Side-chain swaps in a minibinder against an Anaerocolumna protein

The target is a putative Se/S carrier protein-like domain-containing protein from Anaerocolumna, and the sequence used may be a single domain of it.

Target: MDYYLITFSSTHAAMAAQKFLKDKIHFYVMPTLREISNSCGISLKINDSAYEEIMEAIKDFPINHGMYKIYLITPSEIKVMN

The site spans a helix face, neighboring strands and several loops, mixing nonpolar and charged side chains. The 65-residue binder meets it with an N-terminal loop and two helices.

Starting binder: QSSDAALFYRDPLAFAEYMLRQVEEYLREEFPGEDLSEDELELRAQFYRAEEYYKNQVRYYRELQ

In silico complex, binder last:
Amino acid sequence: MDYYLITFSSTHAAMAAQKFLKDKIHFYVMPTLREISNSCGISLKINDSAYEEIMEAIKDFPINHGMYKIYLITPSEIKVMN
Amino acid sequence: QSSDAALFYRDPLAFAEYMLRQVEEYLREEFPGEDLSEDELELRAQFYRAEEYYKNQVRYYRELQ
Repeated sequence: MDYYLITFSSTHAAMAAQKFLKDKIHFYVMPTLREISNSCGISLKINDSAYEEIMEAIKDFPINHGMYKIYLITPSEIKVMN
Repeated sequence: QSSDAALFYRDPLAFAEYMLRQVEEYLREEFPGEDLSEDELELRAQFYRAEEYYKNQVRYYRELQ
């Protein structure tokens, strides 16, 4: 059904984020959807967490928050959440 | 229609097959041997997990058809 995708402006940001998040929320690495531009090719697919849980998990991640975006993926749209 | 995001909803088997191919290609092209840093090894492990996930998704959707 609906899911969240976290995208990153660089591979280093993606590597750091997966390491930071792996014991906080459940995700799978996913190739970045082609319609998402200005992103490295590595994204995190999150099916099992609400947006608020994702925000809580990532709030202390020590990176400029302009280095990542969180998308809600639905049948009808790709919505930027942050 | 031409959106990758829409493909999952329109044809989830085709989406899973596409994602699996992309993951396998990444593992093949970005796998530089035994000189990987710890962060690179962890990322590769995540891609192996993703490979298994999409293989299971392909199997699941093939059985639904």

All structures here are computed, as is every judgment of whether a swap helps or harms binding. Swaps always refer to binder residues.

1. The first variant pairs E30N with Q46R. Glu30, in the first helix, has no steady target contact. Gln46, in the second, hydrogen-bonds to target Gln18 and lies against Phe27 and Val29. The predicted consequence is greatly weakened binding. No reliable pose emerges, so the cause cannot be traced to either swap.

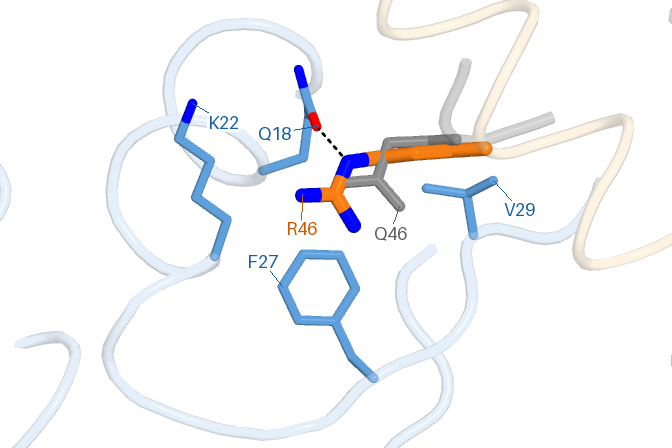
Q46R near target Gln18, Lys22, Phe27 and Val29, with the old side chain gray, the new one orange and target residues blue. These views use one predicted model apiece and draw its polar contacts as dashes; the discussion ignores those that don't recur across predictions.

2. L43M and F47M put methionines on the second helix, where Leu43 touches target Met15 and Phe47 covers target Val29 and Ile42. The pair likely disfavors complex formation strongly, and the model cannot place the binder with confidence. Two flexible chains may define this nonpolar surface less well, though no contacts are available to check that.

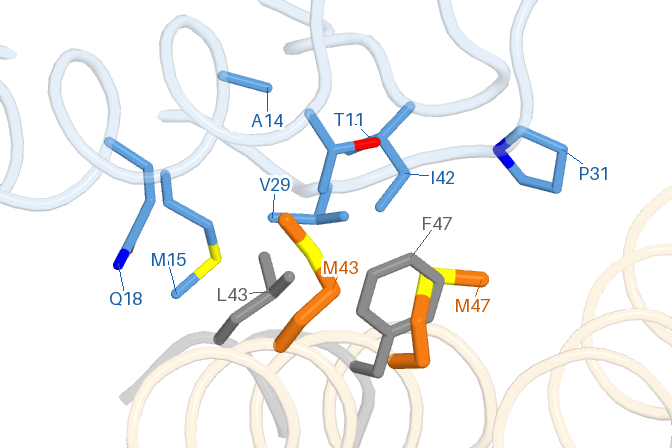
L43M and F47M near target Met15, Gln18, Val29, Pro31 and Ile42.

3. A5D accompanies E30N and Q46R. Ala5, in the N-terminal loop, makes a backbone hydrogen bond to target Glu35 and touches Ile78. Next to the starting design, this variant is predicted to bind far worse. Its pose is uncertain, and the added aspartate does not rescue the pair from variant 1.

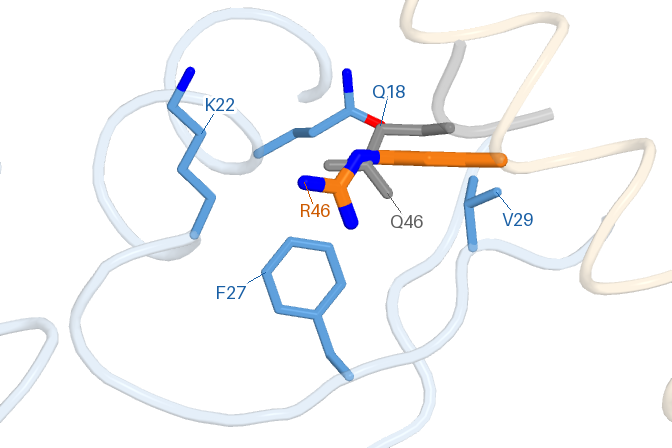
Q46R with target Gln18, Lys22, Phe27 and Val29.

4. This variant combines S3H, D4Y and L43N. Ser3 hydrogen-bonds to target Glu35, Asp4 forms a salt bridge with target Arg34, and Leu43 rests on target Met15. The swaps are predicted to leave a much poorer binder, with no dependable pose. Losing the charge pair and putting an amide on a nonpolar patch could both contribute.

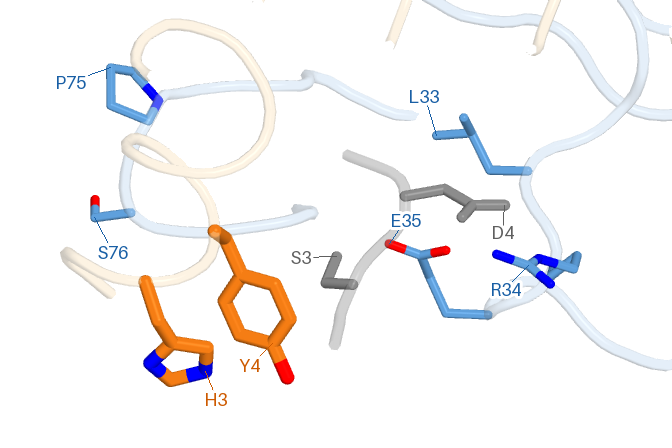
D4Y and S3H, laid onto the earlier design's pose, near target Leu33, Arg34 and Glu35.

5. A5E and Y9F join Q46R. Ala5 lies by target Glu35 and Ile78, while Tyr9 hydrogen-bonds to the backbone of target Met1 and Ile73 and touches Pro75. The variant should bind much less tightly than the starting design. No convincing pose is found. Phenylalanine lacks tyrosine's hydrogen-bonding hydroxyl, but that is only one of three changes.

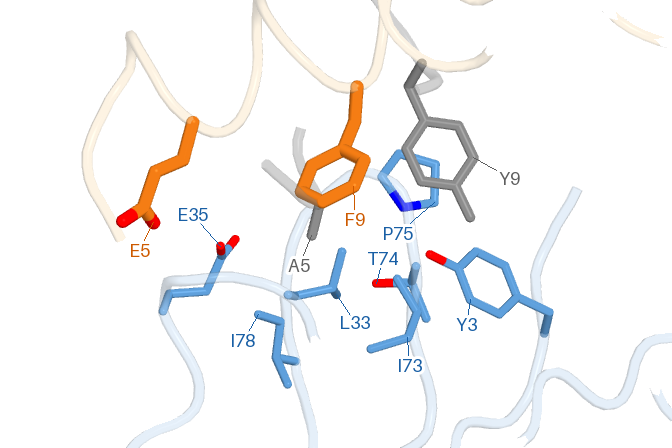
Y9F and A5E, laid onto the earlier design's pose, near target Glu35, Ile73, Pro75 and Ile78.

6. F8D replaces a loop ring that only grazes target Met1 and Tyr3, and Q46M replaces the amide bonded to target Gln18. The computed consequence is sharply weakened binding, with the binder's placement unresolved. Methionine cannot offer glutamine's hydrogen bond, which may matter, as may the new charge in the loop.

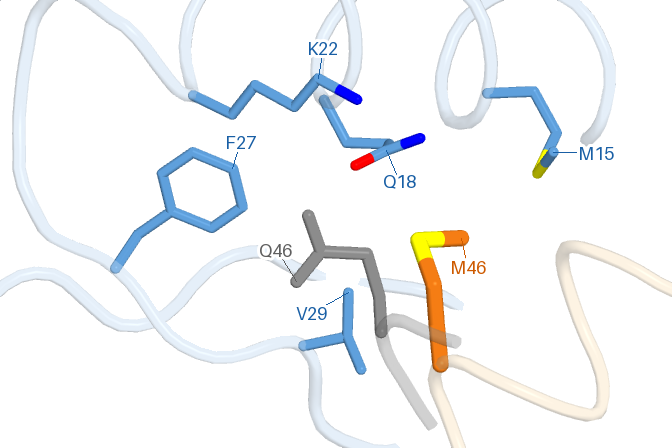
Q46M beside target Met15, Gln18, Lys22, Phe27 and Val29.

7. Y18S and Y54A remove two rings. Tyr18, in the first helix, hydrogen-bonds to target Arg34, and Tyr54, in the second, brushes target Val29, Met30 and Lys45. The swaps likely disfavor complex formation. Neither small replacement holds a target contact, and binder Phe15 and Met19 lose target Leu33 and Pro31, respectively. Serine and alanine are probably too short to bridge the gap.

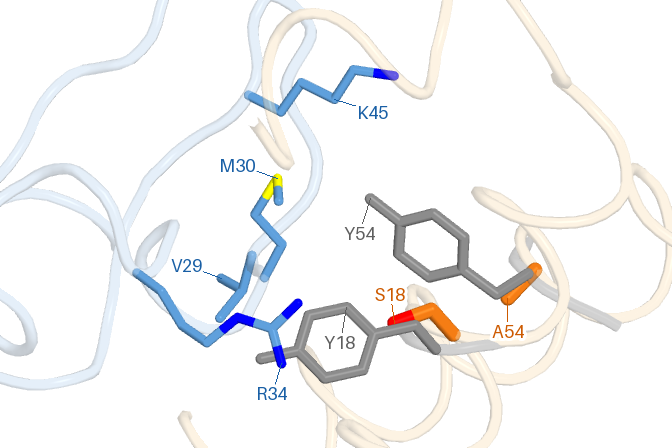
Y54A and Y18S with target Val29, Met30, Arg34 and Lys45.

8. D4L removes the acid paired with target Arg34, and Y26R replaces a first-helix ring resting on target Ile42. Next to the starting design, the variant is expected to bind worse. Leu4 keeps target Leu33 and Glu35 but loses Arg34. Arg26 touches target Gly41 and bonds to its backbone, leaving Ile42. That bond apparently does not repay the lost salt bridge and nonpolar packing.

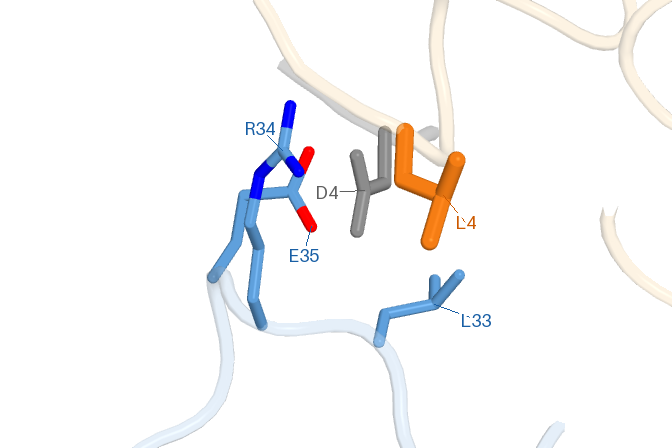
D4L beside target Leu33, Arg34 and Glu35.

9. L43M comes with K55R. Leu43 touches only target Met15, and Lys55 has no steady partner. The pair is predicted to give a better binder and is carried forward. Met43 reaches target Met15, Gln18 and Ile42, and binder Glu42 gains a hydrogen bond to Gln18, while Arg55 stays free of the target. Methionine's longer reach is a plausible cause, although it is not isolated, and variant 2 shows that it is no guarantee.

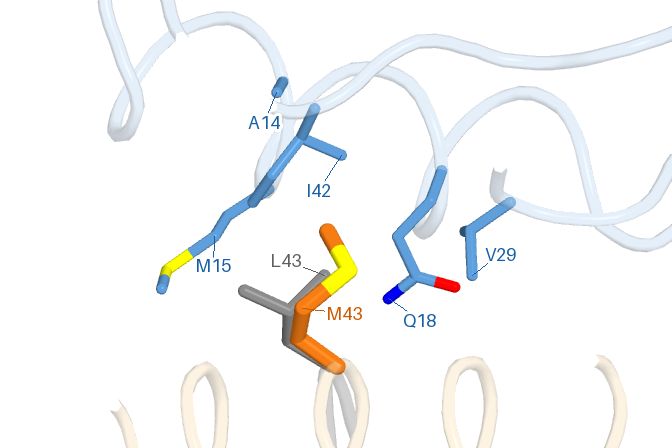
L43M among target Ala14, Met15, Gln18, Val29 and Ile42.

10. A6Y and E30N change two residues without steady target contacts. The variant should bind more tightly than the best design so far, and both swaps are kept. Tyr6 lies along the target from Thr74 to Ile78, hydrogen-bonding to the backbone of Glu77 and Ile78. Binder Ala5 and Phe8 also engage target Tyr3, whereas Asn30 touches nothing steadily. The large ring probably helps by giving the loop a new surface to rest on.

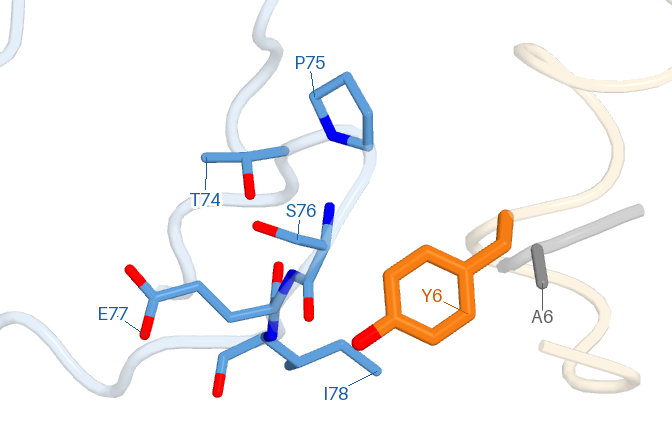
A6Y along target Thr74, Pro75, Ser76, Glu77 and Ile78.

11. Q46R is now paired with F47M. Gln46 bonds to target Gln18 and touches Val29, and Phe47 covers target Val29, Met30, Pro31 and Ile42. The predicted consequence is a large loss of binding. No trustworthy pose remains to explain it, though changing adjacent central residues together may be too disruptive in this setting.

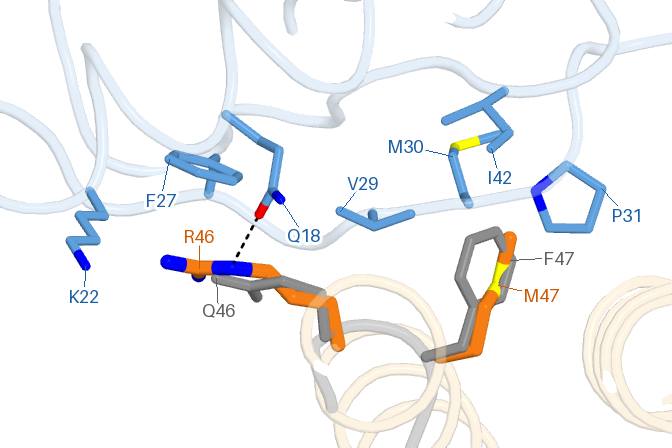
Q46R and F47M near target Gln18, Phe27, Val29, Met30, Pro31 and Ile42.

12. This variant combines A5D, Y26I and Q46R. Ala5 makes backbone bonds to target Tyr3 and Glu35, Tyr26 lies on target Pro31 and Ile42, and Gln46 bonds to target Gln18. The set likely favors complex formation and becomes the best design so far. The pose shifts. Arg46 bonds to target Gln18 and the Phe27 backbone while lying against Phe27 and Val29, and Ile26 keeps the tyrosine's partners. Asp5 only skims target Tyr3, and binder Ser3 and Asp4 lose polar links to target Glu35 and Arg34, but the first helix gains packing on target Pro31, Leu33 and Arg34. Since every earlier Q46R variant fared badly, arginine's fit probably depends on its neighbors and this new seating.

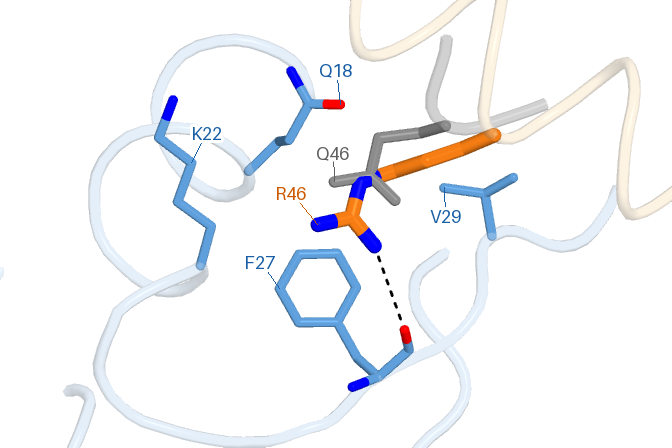
Q46R against target Gln18, Lys22, Phe27 and Val29.

13. V23A shortens a first-helix side chain on target Pro31, and F47M replaces the ring on target Val29, Met30 and Ile42. Next to the best design so far, the variant is predicted to bind about equally well, and it is not retained. Ala23 scarcely reaches Pro31, but Met47 now touches it, keeping Met30 and Ile42. Binder Met43 gains target Ala14, while Arg46 loses its bond to target Gln18. Gains and losses may cancel, and Met47 appears tolerable here, unlike in the combinations of variants 2 and 11.

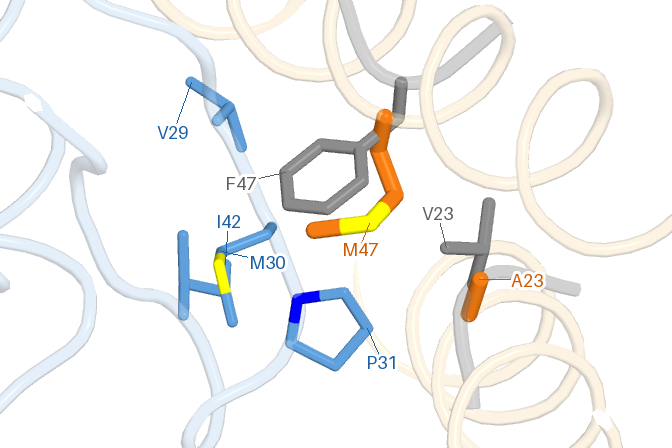
F47M and V23A with target Val29, Met30, Pro31 and Ile42.

14. E42Q neutralizes a second-helix acid lying against target Gln18, and Y54T removes a ring that grazes target Met30 and Pro31. The pair is predicted to leave a poorer binder. Gln42 hydrogen-bonds to target Lys22, and Thr54 has no steady contact. The contacts do not clearly explain the drop, though losing a negative charge near lysine could contribute.

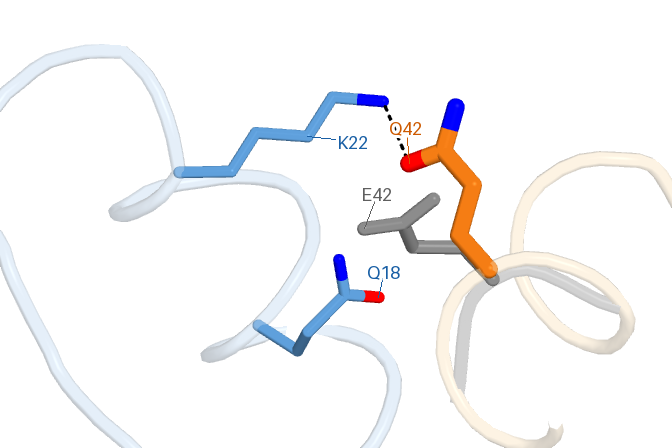
E42Q beside target Gln18 and Lys22.

15. Y9L replaces the loop ring on target Pro75, and M19R puts a charge where the first helix meets target Pro31 and Leu33. The variant should bind far less tightly than the best design so far. The pose moves, Leu9 loses contact, and Arg19 bonds to the backbone of target Ile36 and Ser39. Binder Phe15 and Val23 also come off Leu33 and Pro31. Arginine may be seeking polar partners at the expense of the nonpolar fit.

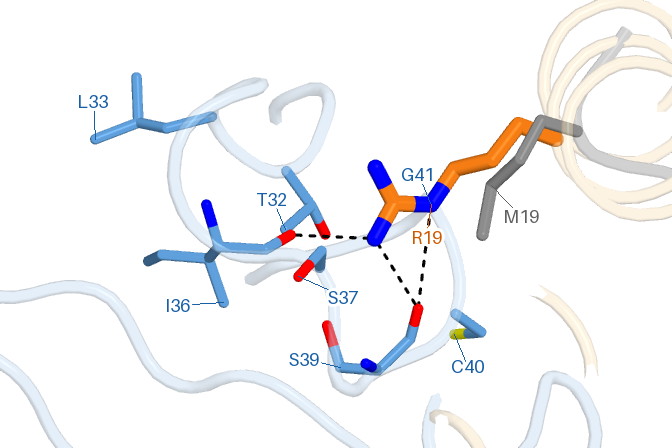
M19R, with the old binder laid onto the new pose, near target Leu33, Ile36, Ser39, Cys40 and Gly41.

16. M43L and R46Q restore two starting residues. Met43 spans target Met15, Gln18, Val29 and Ile42, and Arg46 bonds to target Gln18 and Phe27. The computed consequence is weakened binding. Leu43 retains only Met15 and Gln18, Gln46 only Val29, and binder Asp39, Glu40 and Glu42 lose contacts with the target helix. The longer side chains seem to serve this pose better, at least as a pair.

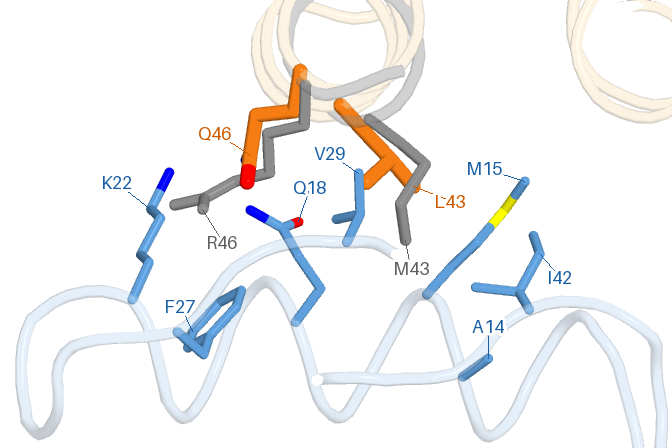
M43L and R46Q among target Met15, Gln18, Phe27, Val29 and Ile42.

17. F8W, I26V and F31A come together. Phe8 has no steady contact, Ile26 touches target Pro31 and Ile42, and Phe31, between the helices, lies on target Met15 and Ile42. The set likely disfavors complex formation strongly, and no credible pose results. Shrinking two side chains around Ile42 may leave a gap, although the bulky tryptophan could also interfere.

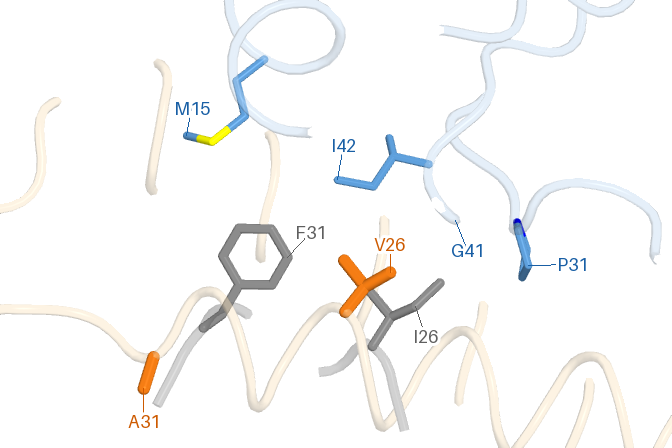
I26V and F31A near target Met15, Pro31, Gly41 and Ile42.

The best design overall is variant 12, which carries A5D, A6Y, Y26I, E30N, L43M, Q46R and K55R. It has a confidently modelled interface and is predicted to bind far better than the start.

Final binder: QSSDDYLFYRDPLAFAEYMLRQVEEILRENFPGEDLSEDELEMRARFYRAEEYYRNQVRYYRELQ

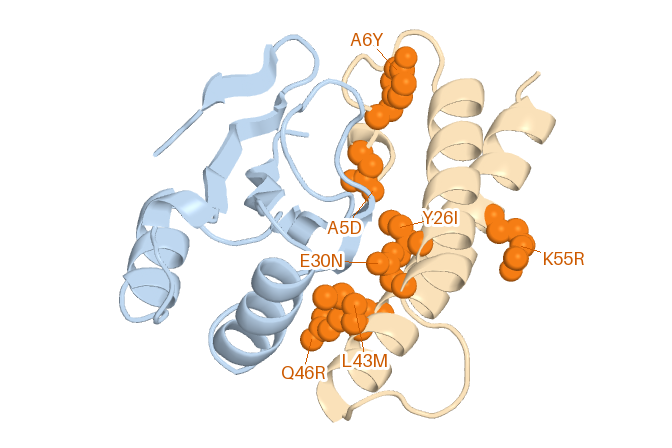
The final complex, with the target pale blue, the binder pale orange and side chains that differ from the start as orange spheres.

The predictions favor a broad nonpolar cover for target Met15, Val29, Pro31, Leu33 and Ile42. Binder Phe15, Met19, Val23, Ile26 and Phe31 supply it on one side, and Met43 and Phe47 on the other. Position 43 seems to suit a long, flexible hydrophobe, and position 46 a long hydrogen-bond donor that reaches target Gln18 and the Phe27 backbone, though arginine is favored there only in the final combination.

At the edges, the predictions favor keeping binder Tyr9 on target Pro75, Tyr18 on target Arg34, and the acids at 39, 40 and 42 along the target helix. Tyr6 arrives with a predicted gain but holds no steady contact in the final pose, so its lasting role is uncertain.

The predictions argue against arginine at binder positions 19 and 26, small side chains at 18 and 54, and trimming 26 and 31 together. Each of these lessons comes from combined swaps, and the same residue can fare very differently as its neighbors and the pose change.